Designing a nanobody against a heavy-metal-associated domain

The target was a heavy-metal-associated domain-containing protein from an unclassified Methanoregula, and the sequence used may be just one domain of it.

Target sequence: MTEQERNKPEPGSAGTAAMKEIVINVGGMMCGHCIKRTEAALGRLPGVTRATVSLEKKQVAVVFDPSRSSPDDMKKAIVGAGYQYLGYTGEA

The site lay along a helix rich in basic residues and extended onto a neighboring loop and strand. The binder was a 118-residue nanobody, numbered here sequentially rather than by an antibody scheme.

Starting design: QVQLVESGGGLVQAGGSLRLSCAASRSISSFLFIGWYRQAPGKQRELVADIISDGDTFYADSVKGRFTIARDNAKNTAYLQMNSLKPEDTAVYYCNARESIESDEQLWGQGTQVTVSS

All structures and binding effects below were computed, not measured, and may be mistaken.

The first round paired Phe33Leu in the binder's CDR1 with Ser53Phe in CDR2. Phe33 had rested against the target's Ala40, Gly43 and Arg44, while Ser53 only grazed target Lys36. Predicted binding was much weaker, and the variant could not be placed reliably on the target. Either substitution could have been responsible, so the starting design stayed.

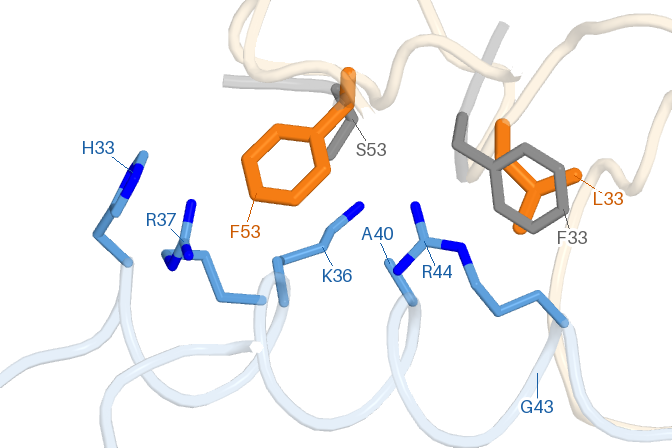
Phe33Leu and Ser53Phe near target Lys36, Ala40, Gly43 and Arg44, with old side chains in gray, new ones in orange and target residues in blue. The close-ups each come from a single predicted structure, whose polar contacts are dashed; the text follows the consensus of the predictions, so the two can differ.

Round two tried Ile52Thr in CDR2, where the isoleucine lay against the target's Lys36 and Arg37. The modelled interface improved. Threonine touched the same residues, so the contacts alone did not explain the gain, though a smaller, more polar side chain may have suited those charged neighbors. Thr52 was carried forward into the best design so far.

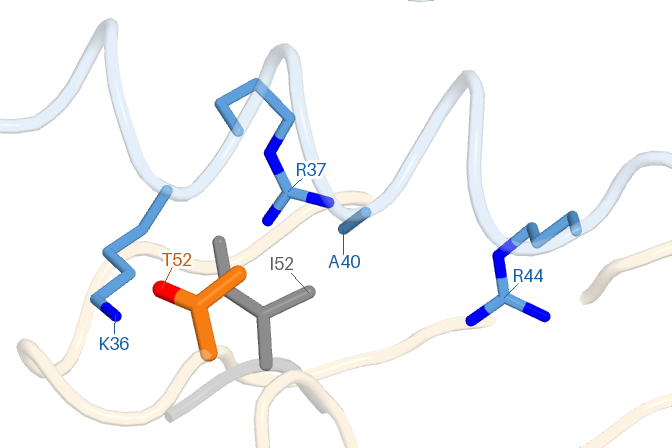
Ile52Thr beside target Lys36 and Arg37.

Next came Arg98Ser and Ile101Leu, both in CDR3. Arg98 had hydrogen-bonded to the target backbone at Gly43 and Val48, and Ile101 had covered target Gly43, Val48, Arg50 and Ala51. Predicted binding was sharply reduced, with no dependable placement. Serine was probably too short to replace the arginine, but the leucine's share could not be separated out.

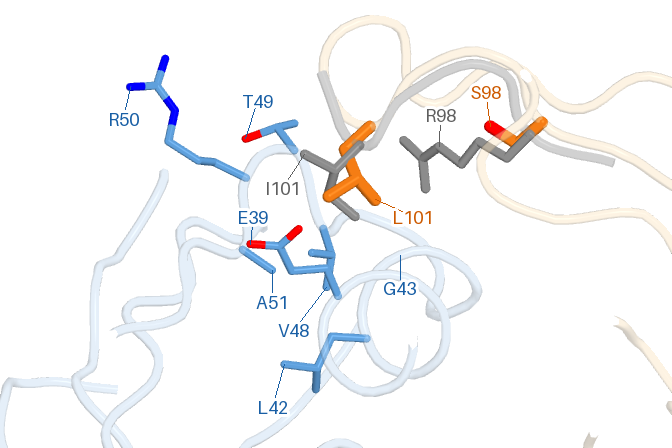
Arg98Ser and Ile101Leu with target Gly43, Val48, Arg50 and Ala51.

In round four, Phe33Met replaced the binder ring that now sat against target Ala40 and Arg44. The modelled interface deteriorated severely, leaving the binding mode uncertain. Methionine is hydrophobic but flexible, and it probably could not reproduce the flat surface that phenylalanine offered the helix.

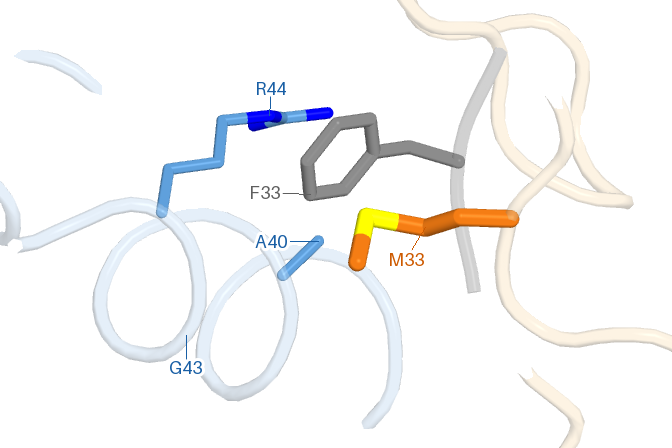
Phe33Met near target Ala40, Gly43 and Arg44.

Round five made Arg98Thr, changing only the binder residue that bonded to the backbone of target Gly43 and Val48. Predicted binding was far weaker, and no reliable complex emerged. Arginine can donate hydrogen bonds to backbone carbonyls from the end of a long side chain, a reach that threonine presumably lacked.

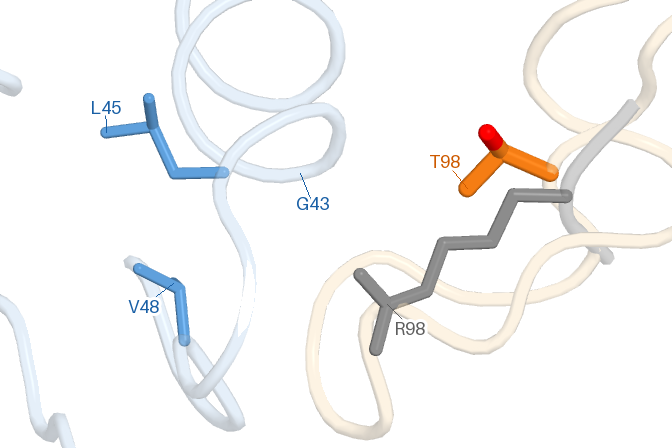
Arg98Thr, laid onto the earlier design's pose, with target Gly43, Leu45 and Val48.

Round six turned to CDR2 with Asp56Tyr. The aspartate had touched the target's His33 and held target Arg37 through a salt bridge and a backbone hydrogen bond. The modelled interface deteriorated greatly. Tyrosine lay against Arg37 and hydrogen-bonded to it, but the salt bridge and His33 contact were gone. Binder Asp50 also lost its salt bridge to Arg37, and binder Tyr37 and Asn96 their hydrogen bonds to target Arg44. A bulky neutral ring seemed a poor replacement for a compact charge.

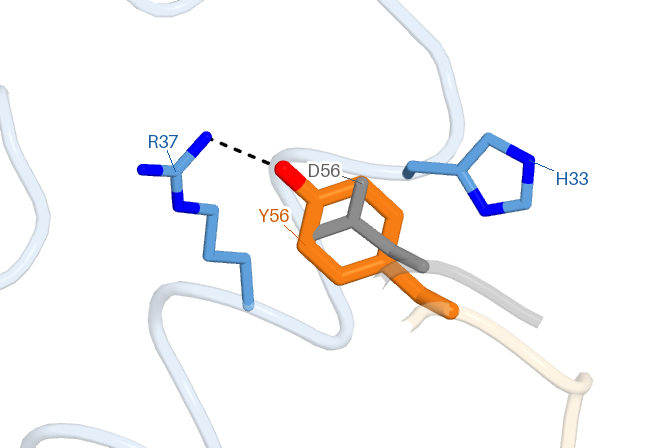
Asp56Tyr with target His33 and Arg37.

The seventh round tested Phe33Leu alone, at the binder's contact with target Ala40 and Arg44. Predicted binding was greatly reduced, without a trustworthy pose. This substitution was therefore enough to account for the first round's result, and it suggested that hydrophobicity alone did not suffice here.

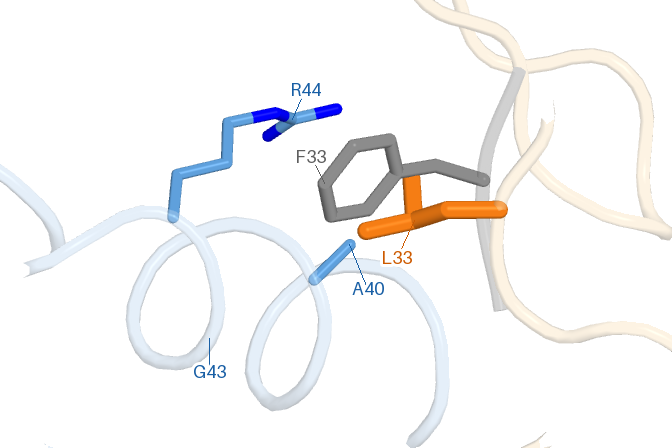
Phe33Leu beside target Ala40, Gly43 and Arg44.

Asp54His followed in round eight. This CDR2 aspartate had hydrogen-bonded to the target's His33 and lain against both it and Lys36. Predicted binding came out much weaker. Histidine kept touching both but lost the hydrogen bond, while binder Tyr37, Asp50 and Thr52 each gave up an interaction. The negative charge had probably mattered at this basic end of the helix.

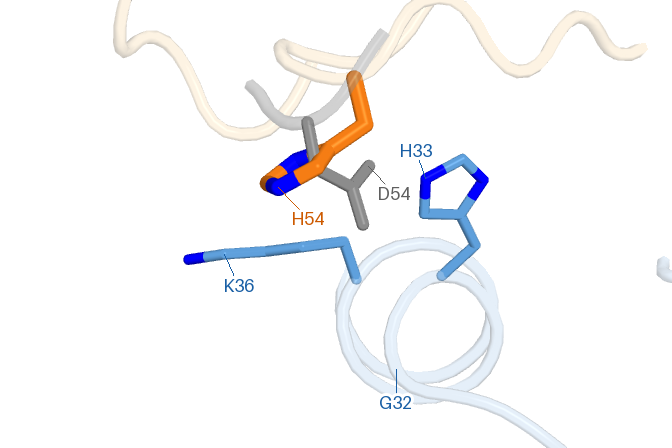
Asp54His near target Gly32, His33 and Lys36.

Round nine combined Asp56Glu with Glu102Asp in CDR3. Asp56 had engaged target His33 and Arg37, whereas Glu102 merely brushed target Thr49. Although both charges were preserved, the modelled interface deteriorated markedly. Glu56 kept the salt bridge and hydrogen-bonded to His33, but lost the backbone hydrogen bond to Arg37, and Asp102 stayed peripheral. The bonds from binder Tyr37, Asp50 and Asn96 that had vanished in round six vanished again. The longer acid may have shifted the fit, though neither substitution was isolated.

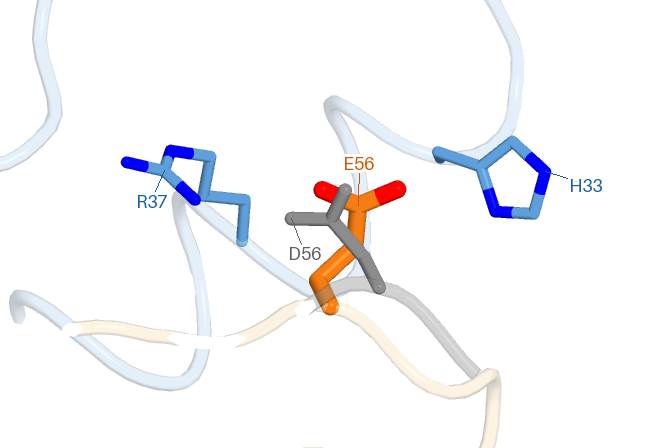
Asp56Glu with target His33 and Arg37.

In round ten, Thr57Val removed a hydroxyl from a CDR2 residue that scarcely reached target Arg37. Predicted binding was essentially unchanged. Valine, similar in shape, was just as marginal, and the loss of binder Arg98's hydrogen bond to target Val48 carried no evident cost. The best design so far kept its threonine.

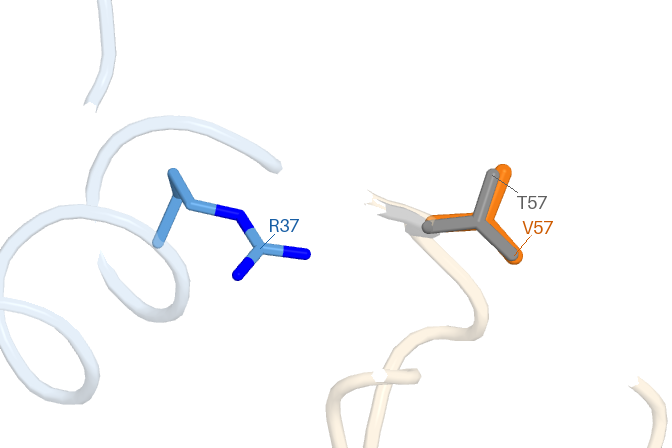
Thr57Val beside target Arg37.

Round eleven brought Phe33Met and Arg98Ser together, replacing the binder's ring against target Ala40 and Arg44 and its link to the backbone of Gly43 and Val48. Predicted binding was far weaker, and the pose was unresolved. This matched the earlier single substitutions at both positions, with no sign that one change compensated for the other.

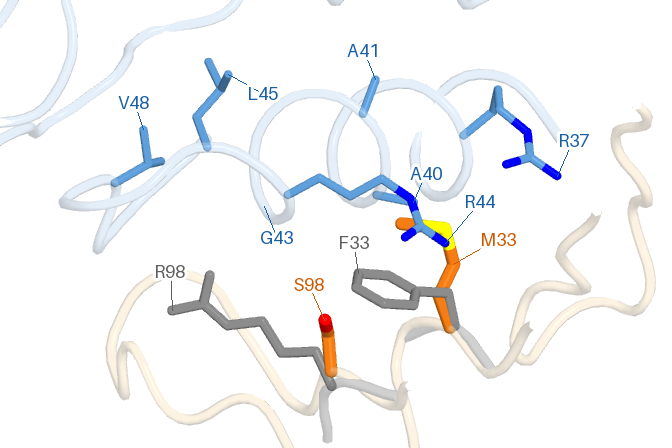
Phe33Met and Arg98Ser, laid onto the earlier design's pose, with target Ala40, Gly43, Arg44 and Val48.

The twelfth round made Phe58His in CDR2, where the ring had only skimmed target Arg37 and Gly80. Predicted binding stayed about the same, and the substitution was not kept. Histidine settled against target Arg44 and binder Phe33 regained target Gly43, while binder Tyr37 lost its hydrogen bond to Arg44, Asp50 its salt bridge to Arg37 and Asp56 its contact with His33. Gains may have offset losses, so the Tyr37 and Asp50 bonds alone probably did not explain the earlier declines.

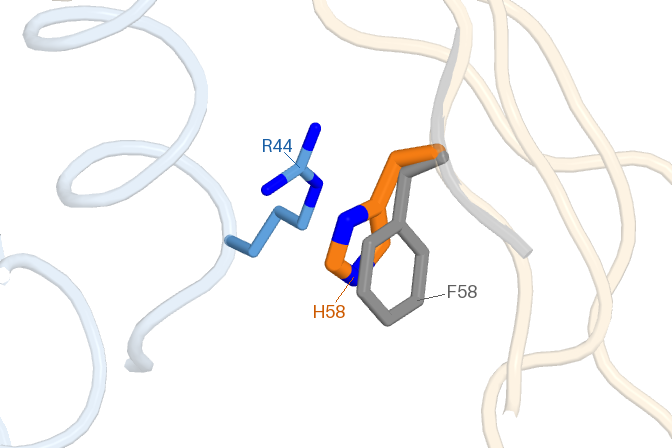
Phe58His with target Arg44, the old binder laid onto the new pose.

Round thirteen tried Asp54Asn, keeping the shape but removing the charge of the binder residue that met target His33 and Lys36. Predicted binding was strongly reduced. Asparagine stayed against both without the hydrogen bond to His33, and binder Tyr37 and Asp50 lost interactions with the helix's arginines. So close a replacement pointed to the carboxylate itself as the important feature.

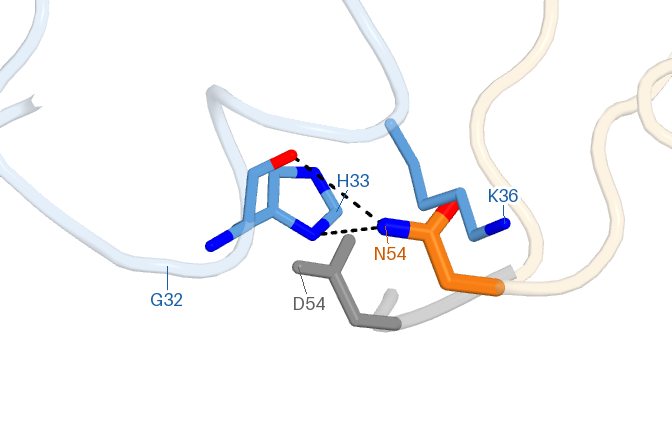
Asp54Asn near target Gly32, His33 and Lys36.

With Ser53Arg, round fourteen changed a CDR2 residue that had made only glancing contact with target Lys36. The modelled interface deteriorated drastically, and the nanobody had no credible placement. A long, positive side chain beside lysine could have caused repulsion or crowding, even where the original residue had touched little.

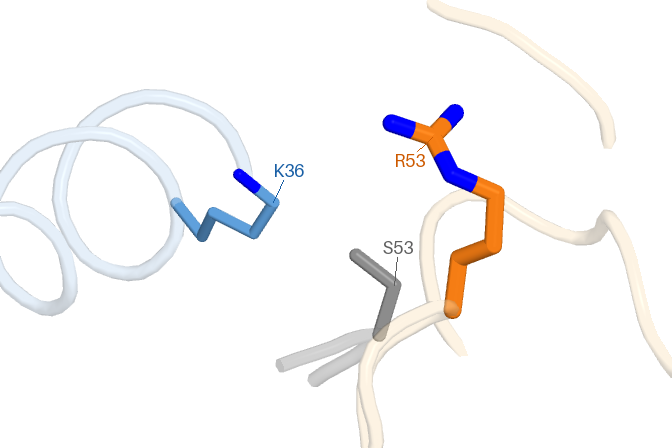
Ser53Arg beside target Lys36.

Round fifteen paired Phe33Val with Asn96Lys in CDR3. Phe33 had lain against target Ala40 and Arg44, and Asn96 had hydrogen-bonded to that same arginine. Predicted binding was much reduced. Valine reached only Ala40, and lysine bonded to the backbone of Arg44. Binder Asp104 gained a salt bridge to target Arg68, but binder Tyr37 and Asp50 lost their hold on Arg44. Both the missing ring and the added positive charge were plausible causes.

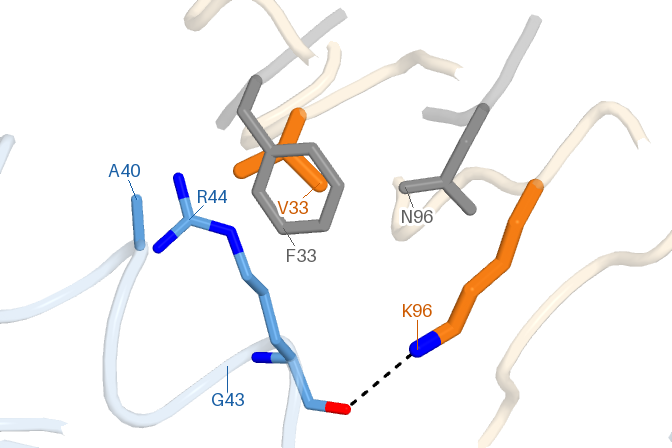
Phe33Val and Asn96Lys with target Ala40, Gly43 and Arg44.

In round sixteen, Phe33Ile put a branched side chain at the binder's contact with target Ala40 and Arg44. Predicted binding was again far weaker, with no convincing pose. Like leucine, methionine and valine, isoleucine lacked an aromatic face, the likeliest common explanation.

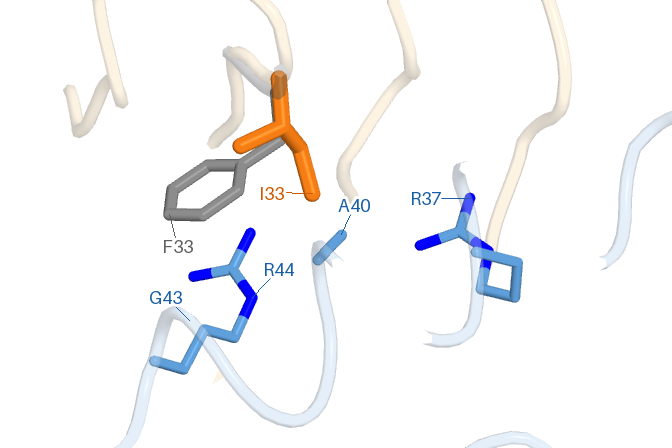
Phe33Ile, laid onto the earlier design's pose, with target Arg37, Ala40, Gly43 and Arg44.

Round seventeen introduced Asp54Phe in place of the binder acid that hydrogen-bonded to target His33 and touched Lys36. The modelled interface deteriorated heavily, and the binding mode could not be established. Phenylalanine removed the charge, as histidine and asparagine had, and probably added unwelcome bulk.

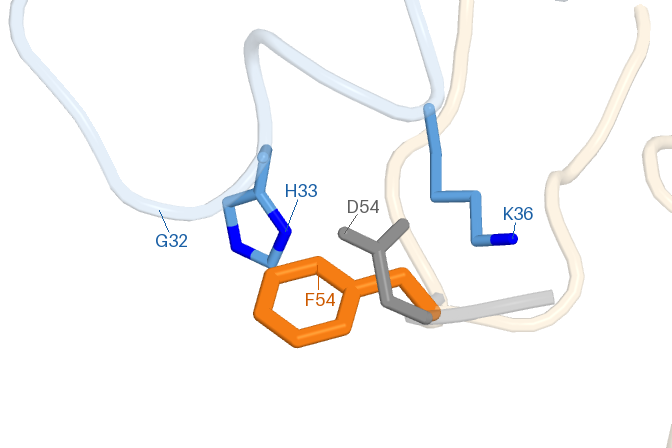
Asp54Phe, laid onto the earlier design's pose, with target Gly32, His33 and Lys36.

Round eighteen combined Phe58Trp and Ile101Val. Binder Phe58 had lightly touched target Arg37 and Gly80, and Ile101 had covered target Gly43, Val48, Arg50 and Ala51. Predicted binding was improved. Trp58 remained at the margin, while Val101 kept Val48 and Arg50 and exchanged Gly43 and Ala51 for Glu39 and Thr49. CDR3 may have seated better, but neither substitution could be credited alone. Both joined Thr52 in the best design so far.

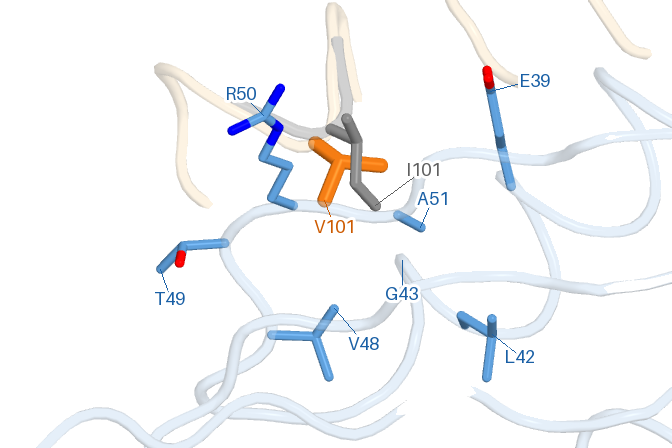
Ile101Val with target Glu39, Val48, Thr49 and Arg50.

Round nineteen made Val101Trp, enlarging the CDR3 residue that lay against target Glu39, Val48, Thr49 and Arg50. Predicted binding was stronger, and the substitution was kept. Tryptophan retained those contacts and added Gly43 and Ala51. Binder Glu102 gained a salt bridge to target Arg50 and binder Tyr37 leaned against target Arg44, although binder Leu32 left Glu39 and Ala40. The broad indole probably filled the space between helix and strand more completely.

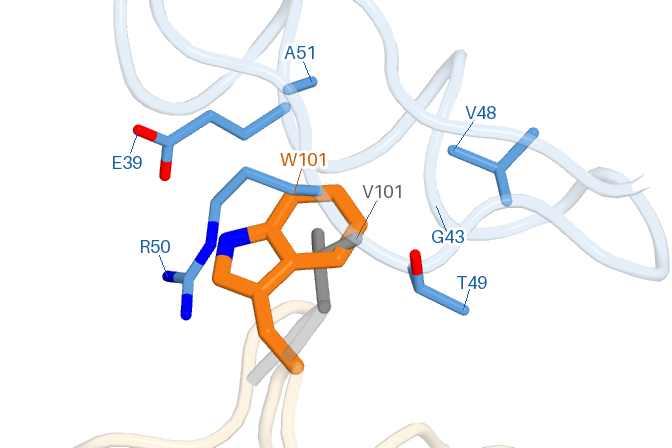
Val101Trp with target Glu39, Gly43, Val48, Thr49, Arg50 and Ala51.

That variant was the best overall, differing from the start by Ile52Thr, Phe58Trp and Ile101Trp. Its predicted binding was far stronger than the starting design's, and its interface was modelled with confidence. In this complex, Trp58 lay against target Arg37 and hydrogen-bonded to the backbone of target Gly80.

Final design: QVQLVESGGGLVQAGGSLRLSCAASRSISSFLFIGWYRQAPGKQRELVADITSDGDTWYADSVKGRFTIARDNAKNTAYLQMNSLKPEDTAVYYCNARESWESDEQLWGQGTQVTVSS

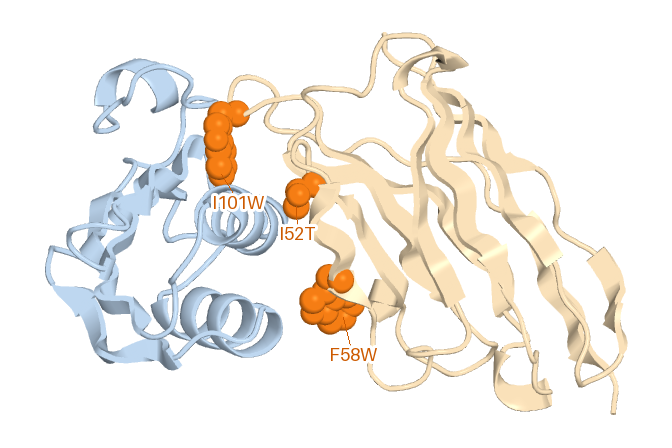
The final complex, with the target in pale blue, the binder in pale orange and side chains that differ from the start as orange spheres.

For this target, the predictions favored short acids facing the basic helix: binder Asp54 at target His33 and Lys36, Asp56 at Arg37, and Asp50 bridging Arg37 and Arg44. They favored an aromatic ring at binder position 33 over Ala40 and Arg44, a long arginine at 98 to reach the target backbone, and a broad tryptophan at 101 between helix and strand. Threonine was preferred to isoleucine at 52, while 57 and 58 tolerated the changes tried. Binder Tyr37, Leu47 and Asn96 surrounded target Arg44, and Glu102 and Asp104 paired with target Arg50 and Arg68, though none was tested alone. The changes to avoid, by these predictions, were removing the charge at 54 or 56, replacing Phe33 with a nonaromatic residue, shortening Arg98, and placing an arginine at 53 beside the target's Lys36.